Mutants of a minibinder against an Actinomycetes acyl-CoA dehydrogenase

The target was an acyl-CoA dehydrogenase from Actinomycetes, possibly a single domain of it. Its binding site comprised an acidic helix, neighbouring strands and several loops.

Target sequence: MDPQLETALVPVLRDLRRTGAPLPARLEDSDWDQSTDSATAMLWSAGGSGVGIRVFRDASLVDQVVDVTDQVQEWAVEELAVSGRTDWPPCPKHPGTHPLRAERHDGAAWWACPRDGTPVAEVGTVG

Starting binder, 64 residues: NELWDFDVQMRFYFRRVARKLKNFIRENGGNTDFDFEDPELREILQEGYDNYEKFSKEFEEITQ

Modelled complex:
Amino acid sequence: MDPQLETALVPVLRDLRRTGAPLPARLEDSDWDQSTDSATAMLWSAGGSGVGIRVFRDASLVDQVVDVTDQVQEWAVEELAVSGRTDWPPCPKHPGTHPLRAERHDGAAWWACPRDGTPVAEVGTVG
Amino acid sequence: NELWDFDVQMRFYFRRVARKLKNFIRENGGNTDFDFEDPELREILQEGYDNYEKFSKEFEEITQ
């Protein structure tokens, strides 16, 4: 798998692991975007379904982390929906209402409250 | 192959648009009386419009 994509994935995978959320069963190298501007892979669930993940090579690492965190969160929320749970990571300010959203704040990737935009925890430090 | 790659691309963009719209509706209390001056909504709808052919059928399925 492309090192840029591997590096960008580290923080959100740490958050999944530390919080006991679903982990990808397999991350597979794939050129599904058919673009030299992207580093891409397939993310496979244990059930055998897959989604594409992508970062842009010319983006900063921070923007790559924000982008791929959002993509992985989307997958993880759908995996949790099978068990009736959809809030990951939970917003500590509004528990039970919405998950946090990955955003750029002050040069870093943060989980933030989508209602008021307040940064809660850096991506990779939840838990 | 090109058809498989295209399917992955369509699903990538469809999932993004659908999730963004779902989250927008949820943050507005399930209200579907849209304010088209809202810049977040306009961005979501513009993305969907730009990929209209790719998303038309599957959008209905994701709202179930």

The binder lay against the site mainly through its first helix. At one end, its Val8 and Phe12 covered a patch formed by target Trp32, Met42 and Gly52. In the middle, its Arg15 and Arg19 paired with Glu78 and Asp70 of the target's acidic helix, and farther along its Arg26 reached target Asp87 and His98. All structures and binding outcomes here were computational estimates, and none was measured. Mutations always refer to the binder.

1. E2N/R15W was predicted to be severely damaging relative to the starting design. Binder Glu2, in the opening loop, had made no steady contact, whereas Arg15 had formed a salt bridge with target Glu78. The mutant could not be placed reliably, plausibly because a bulky, neutral indole cannot replace that charge pair, although the two mutations were not separated.

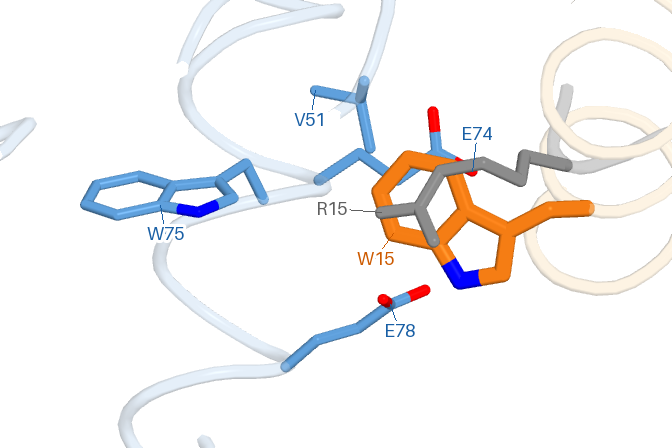
R15W laid onto the earlier pose near target Glu74, Trp75 and Glu78, with the old side chain gray, the new one orange and target residues blue. Dashes in these pictures mark polar contacts in a single prediction; some don't hold up in repeat predictions, and the text doesn't count them.

2. W4R was predicted to be advantageous and became the running best. Trp4, in the binder's opening loop, had rested against target Met42, while the arginine found no lasting partner. The contacts did not explain the gain, but they suggested that this aromatic packing was dispensable.

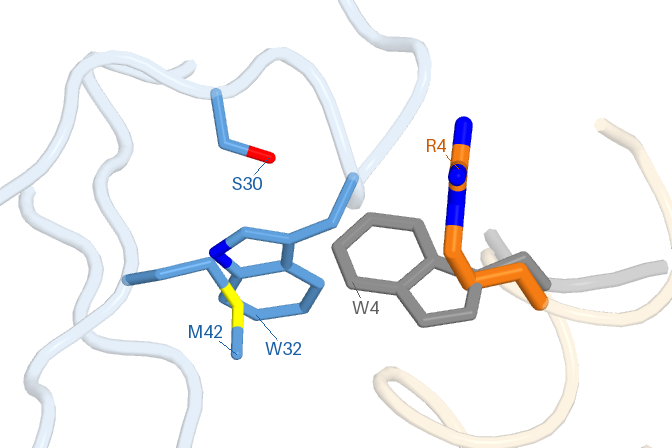
W4R beside target Ser30, Trp32 and Met42.

3. The prediction for D5N/R19S was damaging. Binder Asn5 still lay against target Trp32 and Gln34 but lost the hydrogen bond to Gln34. Ser19 touched target Glu74 without the arginine's salt bridge to Asp70 or hydrogen bond to Gln73. Binder Arg16 picked up salt bridges to target Asp70 and Glu74, apparently too little to compensate.

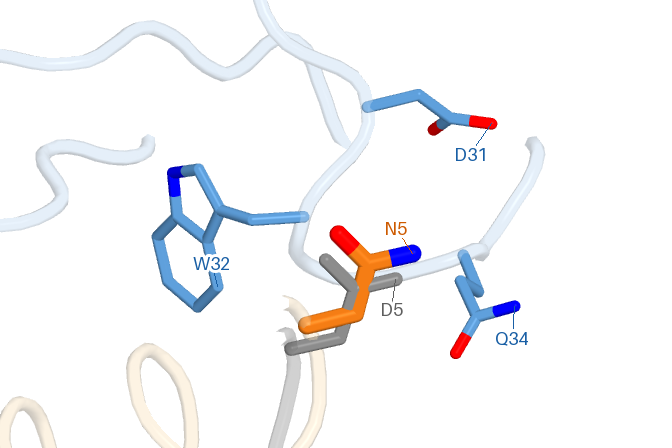
D5N next to target Asp31, Trp32 and Gln34.

4. D5V/F12D was computed to be severely damaging, and no dependable complex emerged. Binder Phe12 had nestled among target Trp32, Gly52, Arg54 and Gln71, where a small carboxylate would offer little packing and be costly to strip of water. Val5 also could not supply the side-chain hydrogen bond to target Gln34, so either mutation may have contributed.

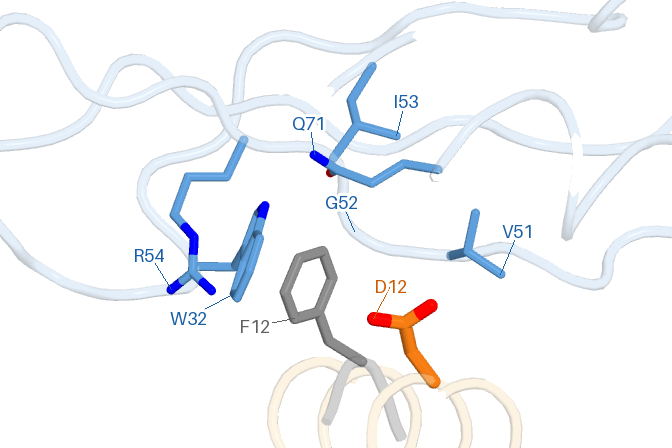
F12D among target Trp32, Gly52, Arg54 and Gln71.

5. For V8S/R19N, the predicted effect was strongly damaging. Binder Val8 had packed against target Trp32 and Met42, a nonpolar surface poorly suited to serine. Asparagine lacked the charge with which Arg19 had engaged target Asp70. With the mutant's placement uncertain, both explanations remained inferences.

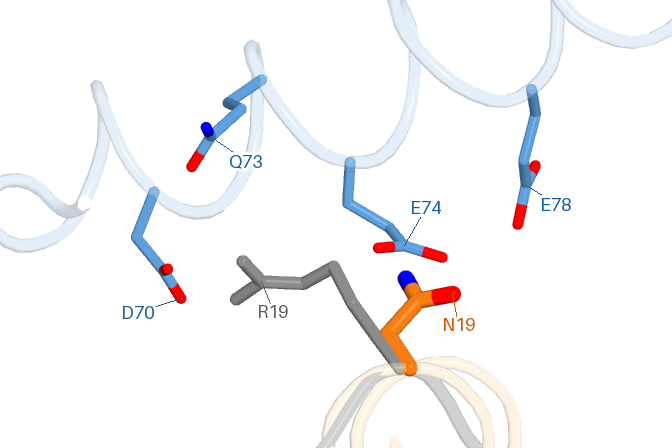
R19N superimposed on the earlier pose, with target Asp70, Gln73 and Glu74.

6. V8M/R15V was predicted to be highly damaging and gave no trustworthy binding mode. Methionine kept binder position 8 nonpolar but may have been too long for the space beside target Trp32 and Met42. Valine at position 15 removed the charge facing target Glu78 and is also less favorable in a helix.

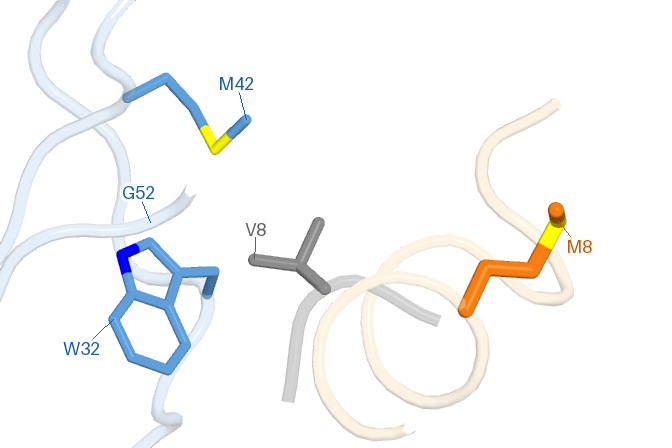
V8M in the earlier pose, beside target Trp32, Met42 and Gly52.

7. Modelling rated F12W/R15Y severely damaging. The larger indole may have fitted poorly where binder Phe12 had met target Trp32 and Gly52, and tyrosine could not reproduce the salt bridge to target Glu78. No reliable structure was available to distinguish these possibilities.

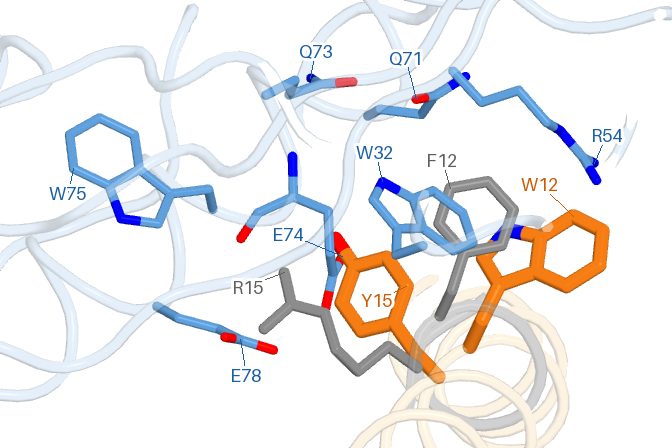
F12W/R15Y overlaid on the earlier pose, with target Trp32, Arg54, Gln71 and Glu78.

8. R26Y was predicted to be damaging. Binder Arg26 had formed a salt bridge with target Asp87 and hydrogen-bonded to the backbone of Gly96 and Thr97. The tyrosine instead lay against target His98, Pro99 and Pro114. Ring packing seemed not to repay the lost polar contacts in this background, even with new salt bridges from binder Arg16 and Lys22 to target Asp70 and Glu74, respectively.

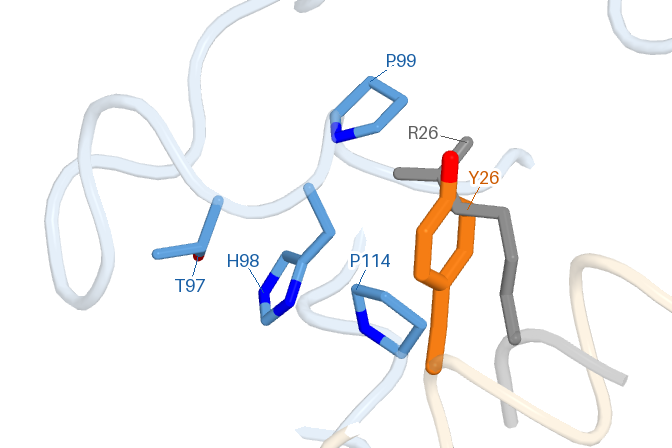
R26Y near target His98, Pro99 and Pro114, with the old binder laid onto the new pose.

9. Q9Y/R15Y came out as strongly damaging in the prediction, leaving the binder without a clear position. Its Gln9 had both packed against target Trp32 and hydrogen-bonded to that residue's backbone, a geometry that a rigid phenol would struggle to copy. Losing the positive charge opposite target Glu78 was another likely cost.

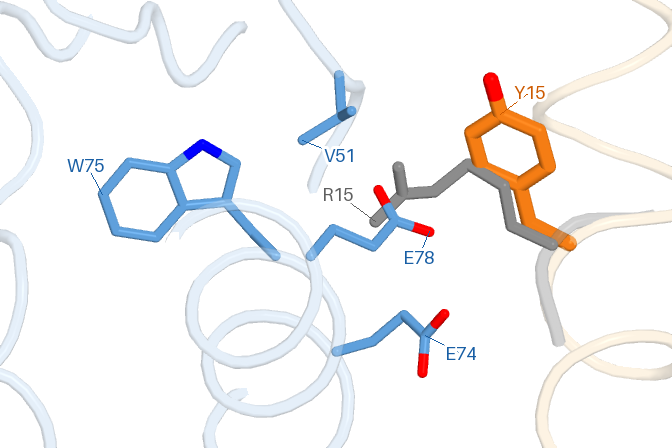
R15Y placed on the earlier pose, near target Val51, Trp75 and Glu78.

10. R15K/R26M was predicted to be severely damaging, with no convincing complex. Lysine retained the charge of binder Arg15, which had contacted target Val51 and Glu78. Methionine could not keep the polar links from Arg26 to target Asp87, Gly96 and Thr97. That made position 26 the likelier cause on chemical grounds, though this pair could not establish it.

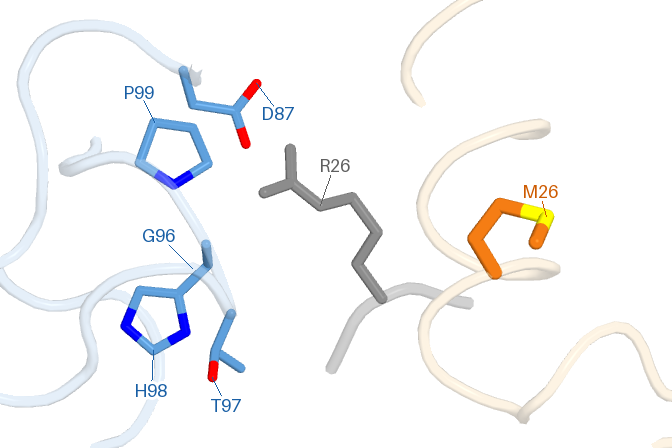
R26M on the earlier pose, beside target Asp87, Gly96 and Thr97.

11. A highly damaging effect was computed for V8Y/R19H. Tyrosine may have crowded target Trp32 and Met42, where the compact valine had fitted. Histidine, shorter than arginine and mostly neutral, was probably a poor partner for target Asp70. The mutant's own contacts could not be assigned with confidence.

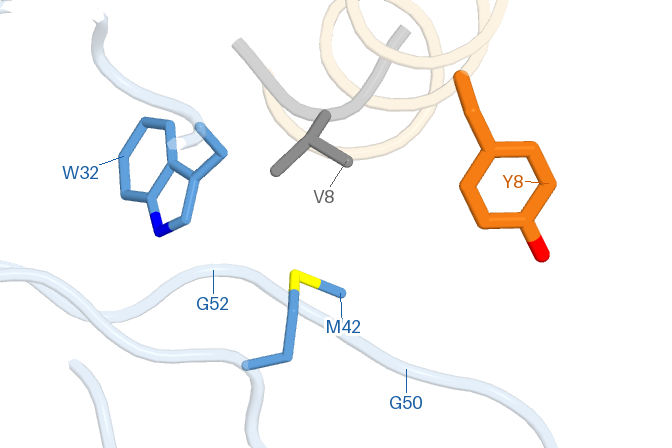
V8Y superimposed on the earlier pose, with target Trp32, Met42 and Gly52.

12. R15T/R26H was predicted to be severely damaging. It replaced the binder arginines that had paired with target Glu78 and Asp87 by shorter, largely uncharged side chains. Losing anchors at separate points along the helix could explain why no reliable placement was found.

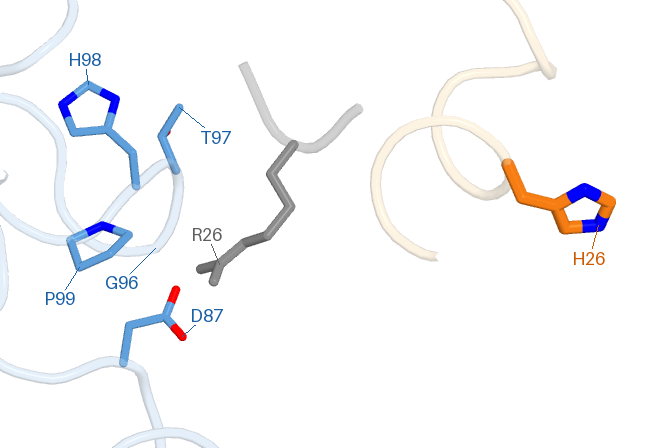
R26H laid onto the earlier pose, near target Asp87, Thr97 and His98.

13. On its own, R19K was predicted to be damaging. Binder Lys19 preserved the salt bridge to target Asp70, the hydrogen bond to Gln73 and the packing against Glu74, and it added a hydrogen bond to the Asp70 backbone. Binder Lys22 also gained a salt bridge to target Glu74. These contacts did not account for the decline.

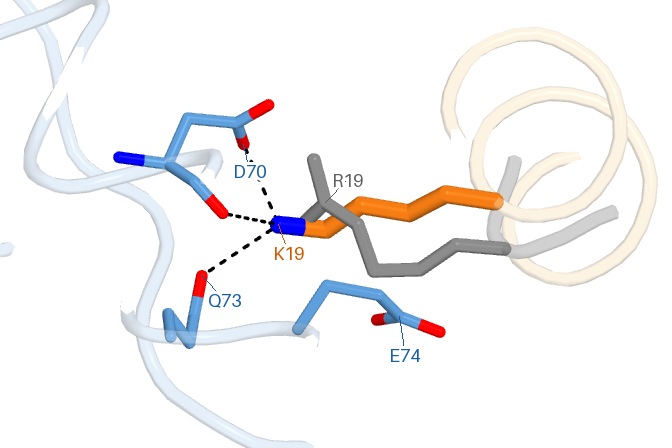
R19K facing target Asp70, Gln73 and Glu74.

14. R19K/E27K was predicted to be advantageous, and both mutations joined W4R in the running best. Binder Lys19 now formed salt bridges with target Asp70 and Glu74, and Lys22 again paired with Glu74. Binder Glu27 had hydrogen-bonded to target His98 and paired with Arg115, whereas Lys27 only grazed target Pro114 and Arg115. Comparison with mutant 13 credited E27K in the presence of Lys19, despite those lost contacts. A more positive helix may have better suited the acidic site.

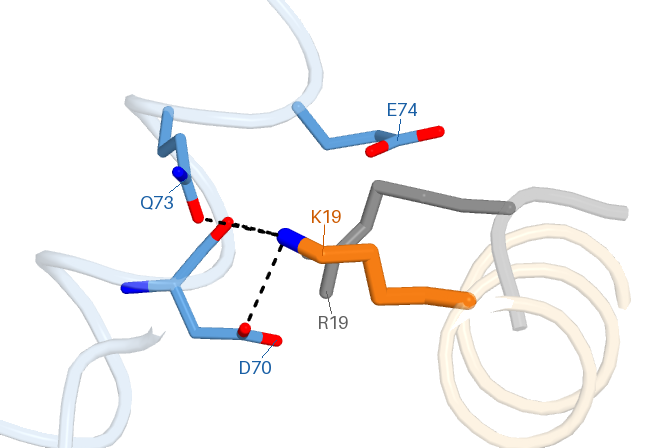
R19K, from the R19K/E27K mutant, with target Asp70, Gln73 and Glu74.

15. Against that running best, Q9L/K19R was computed to be severely damaging, and its binding mode was unresolved. Leucine could not form the hydrogen bond from binder Gln9 to the target Trp32 backbone. Since arginine had served at position 19 earlier, Q9L was the more natural suspect, but arginine might also have fitted less well once Lys27 was present.

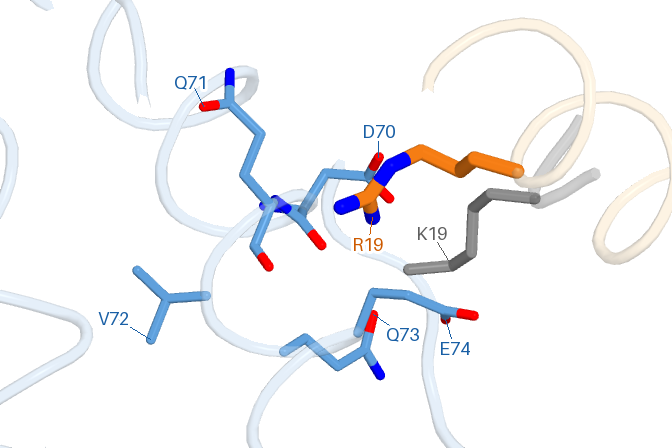
K19R overlaid on the earlier pose, alongside target Asp70, Gln73 and Glu74.

16. V8W/R15M was predicted to be strongly damaging and yielded no credible arrangement. Tryptophan greatly enlarged the side chain facing target Trp32 and Met42. Methionine kept much of arginine's reach but offered no charge to target Glu78. Crowding, the lost salt bridge or both could have been responsible.

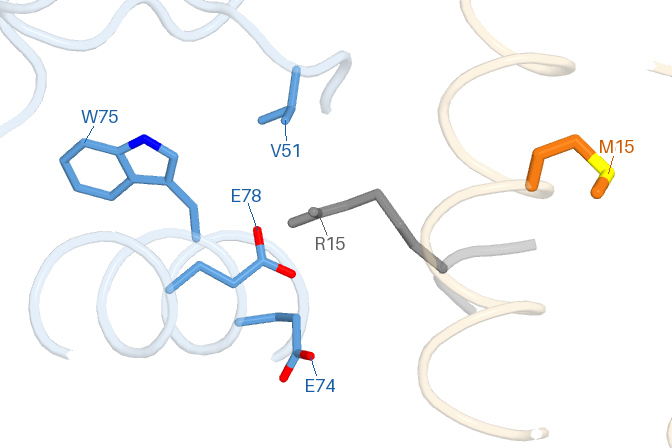
R15M in the earlier pose, near target Val51, Glu74 and Glu78.

17. The prediction for D5P/R26Y was advantageous, and both mutations were carried into the running best. Binder Pro5 kept the packing against target Trp32 and Gln34, while Gln9 took over hydrogen bonding to Gln34. Proline may have steadied the start of the helix. Binder Leu3 also gained contact with target Trp44, and the Lys27 backbone hydrogen-bonded to target Arg115. Tyr26 lay against target His98, Pro99 and Pro114, as Arg26 by then already had. Unlike in mutant 8, it therefore sacrificed no salt bridge to target Asp87, which might explain the different result, although neither mutation was isolated here.

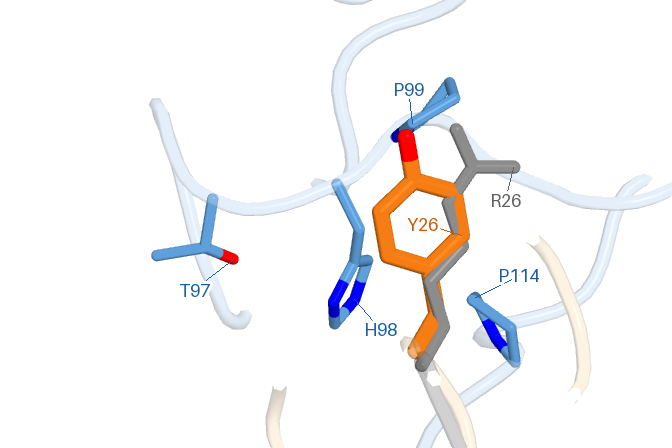
R26Y against target Thr97, His98, Pro99 and Pro114.

18. R15K was predicted to be tolerated, with essentially no change, and the running best kept Arg15. The lysine lost the packing against target Val51 but maintained the salt bridge to Glu78. Positive charge thus appeared to matter more at this position than arginine's particular shape.

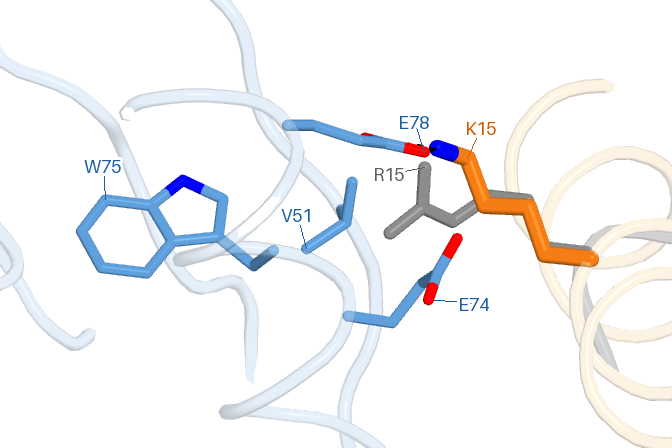
R15K beside target Val51, Glu74, Trp75 and Glu78.

19. V8Y/G29W was computed to be severely damaging, with no dependable placement. Tyrosine again put a large ring where binder Val8 had met target Trp32 and Met42. Binder Gly29 had only brushed target Arg115, but its loop may have needed glycine's backbone freedom. The two effects could not be separated.

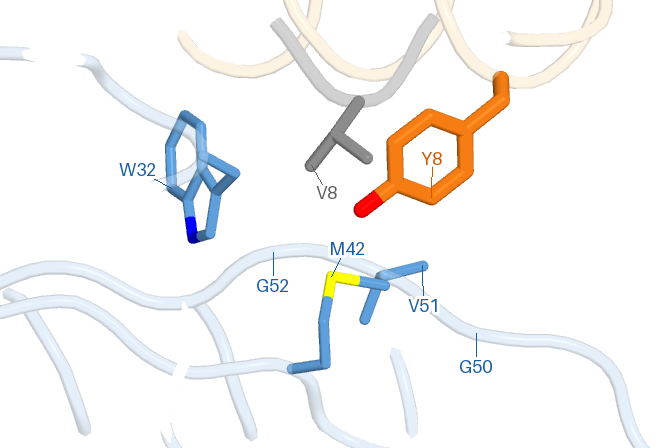
V8Y set on the earlier pose, among target Trp32, Met42, Val51 and Gly52.

The best design overall was mutant 17, carrying W4R/D5P/R19K/R26Y/E27K. Together these mutations were predicted to be strongly advantageous over the start, and the interface was modelled with confidence.

Final sequence: NELRPFDVQMRFYFRRVAKKLKNFIYKNGGNTDFDFEDPELREILQEGYDNYEKFSKEFEEITQ

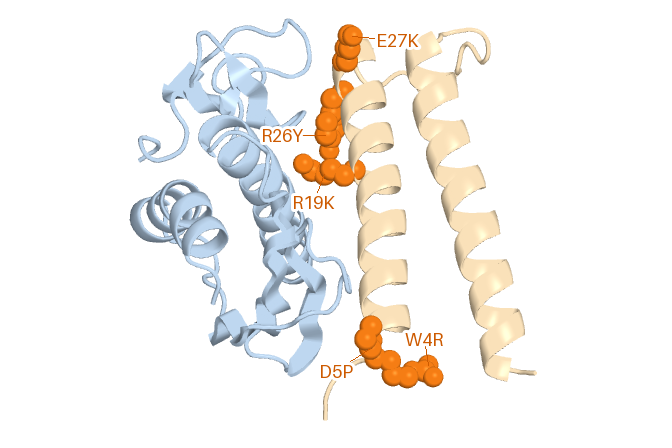
The whole final complex, with the target pale blue, the binder pale orange and side chains that differ from the start as orange spheres.

For this target, the predictions favored a binder helix with close packing at one end and positive charge along its middle. Around target Trp32, the preferred binder residues were a compact Val8, a hydrogen-bonding Gln9 and an aromatic Phe12, with Tyr13 engaging target Arg54 nearby. Every mutant altering position 8, 9 or 12 was predicted to be severely damaging, though each carried a second mutation. Ahead of these, arginine was preferred to tryptophan at position 4, and proline fitted at position 5.

Along the target's acidic helix, the predictions favored arginine or lysine at binder position 15 opposite Glu78, Lys19 opposite Asp70 and Lys22 opposite Glu74. Some preferences depended on context: Lys19 was favored only together with Lys27, and Tyr26, against target His98, Pro99 and Pro114, only alongside Pro5 in that later background. The changes to avoid were bulky or polar replacements for Val8, a charged or larger residue in place of Phe12, loss of the Gln9 hydrogen bond, and neutral side chains at positions 15 and 19.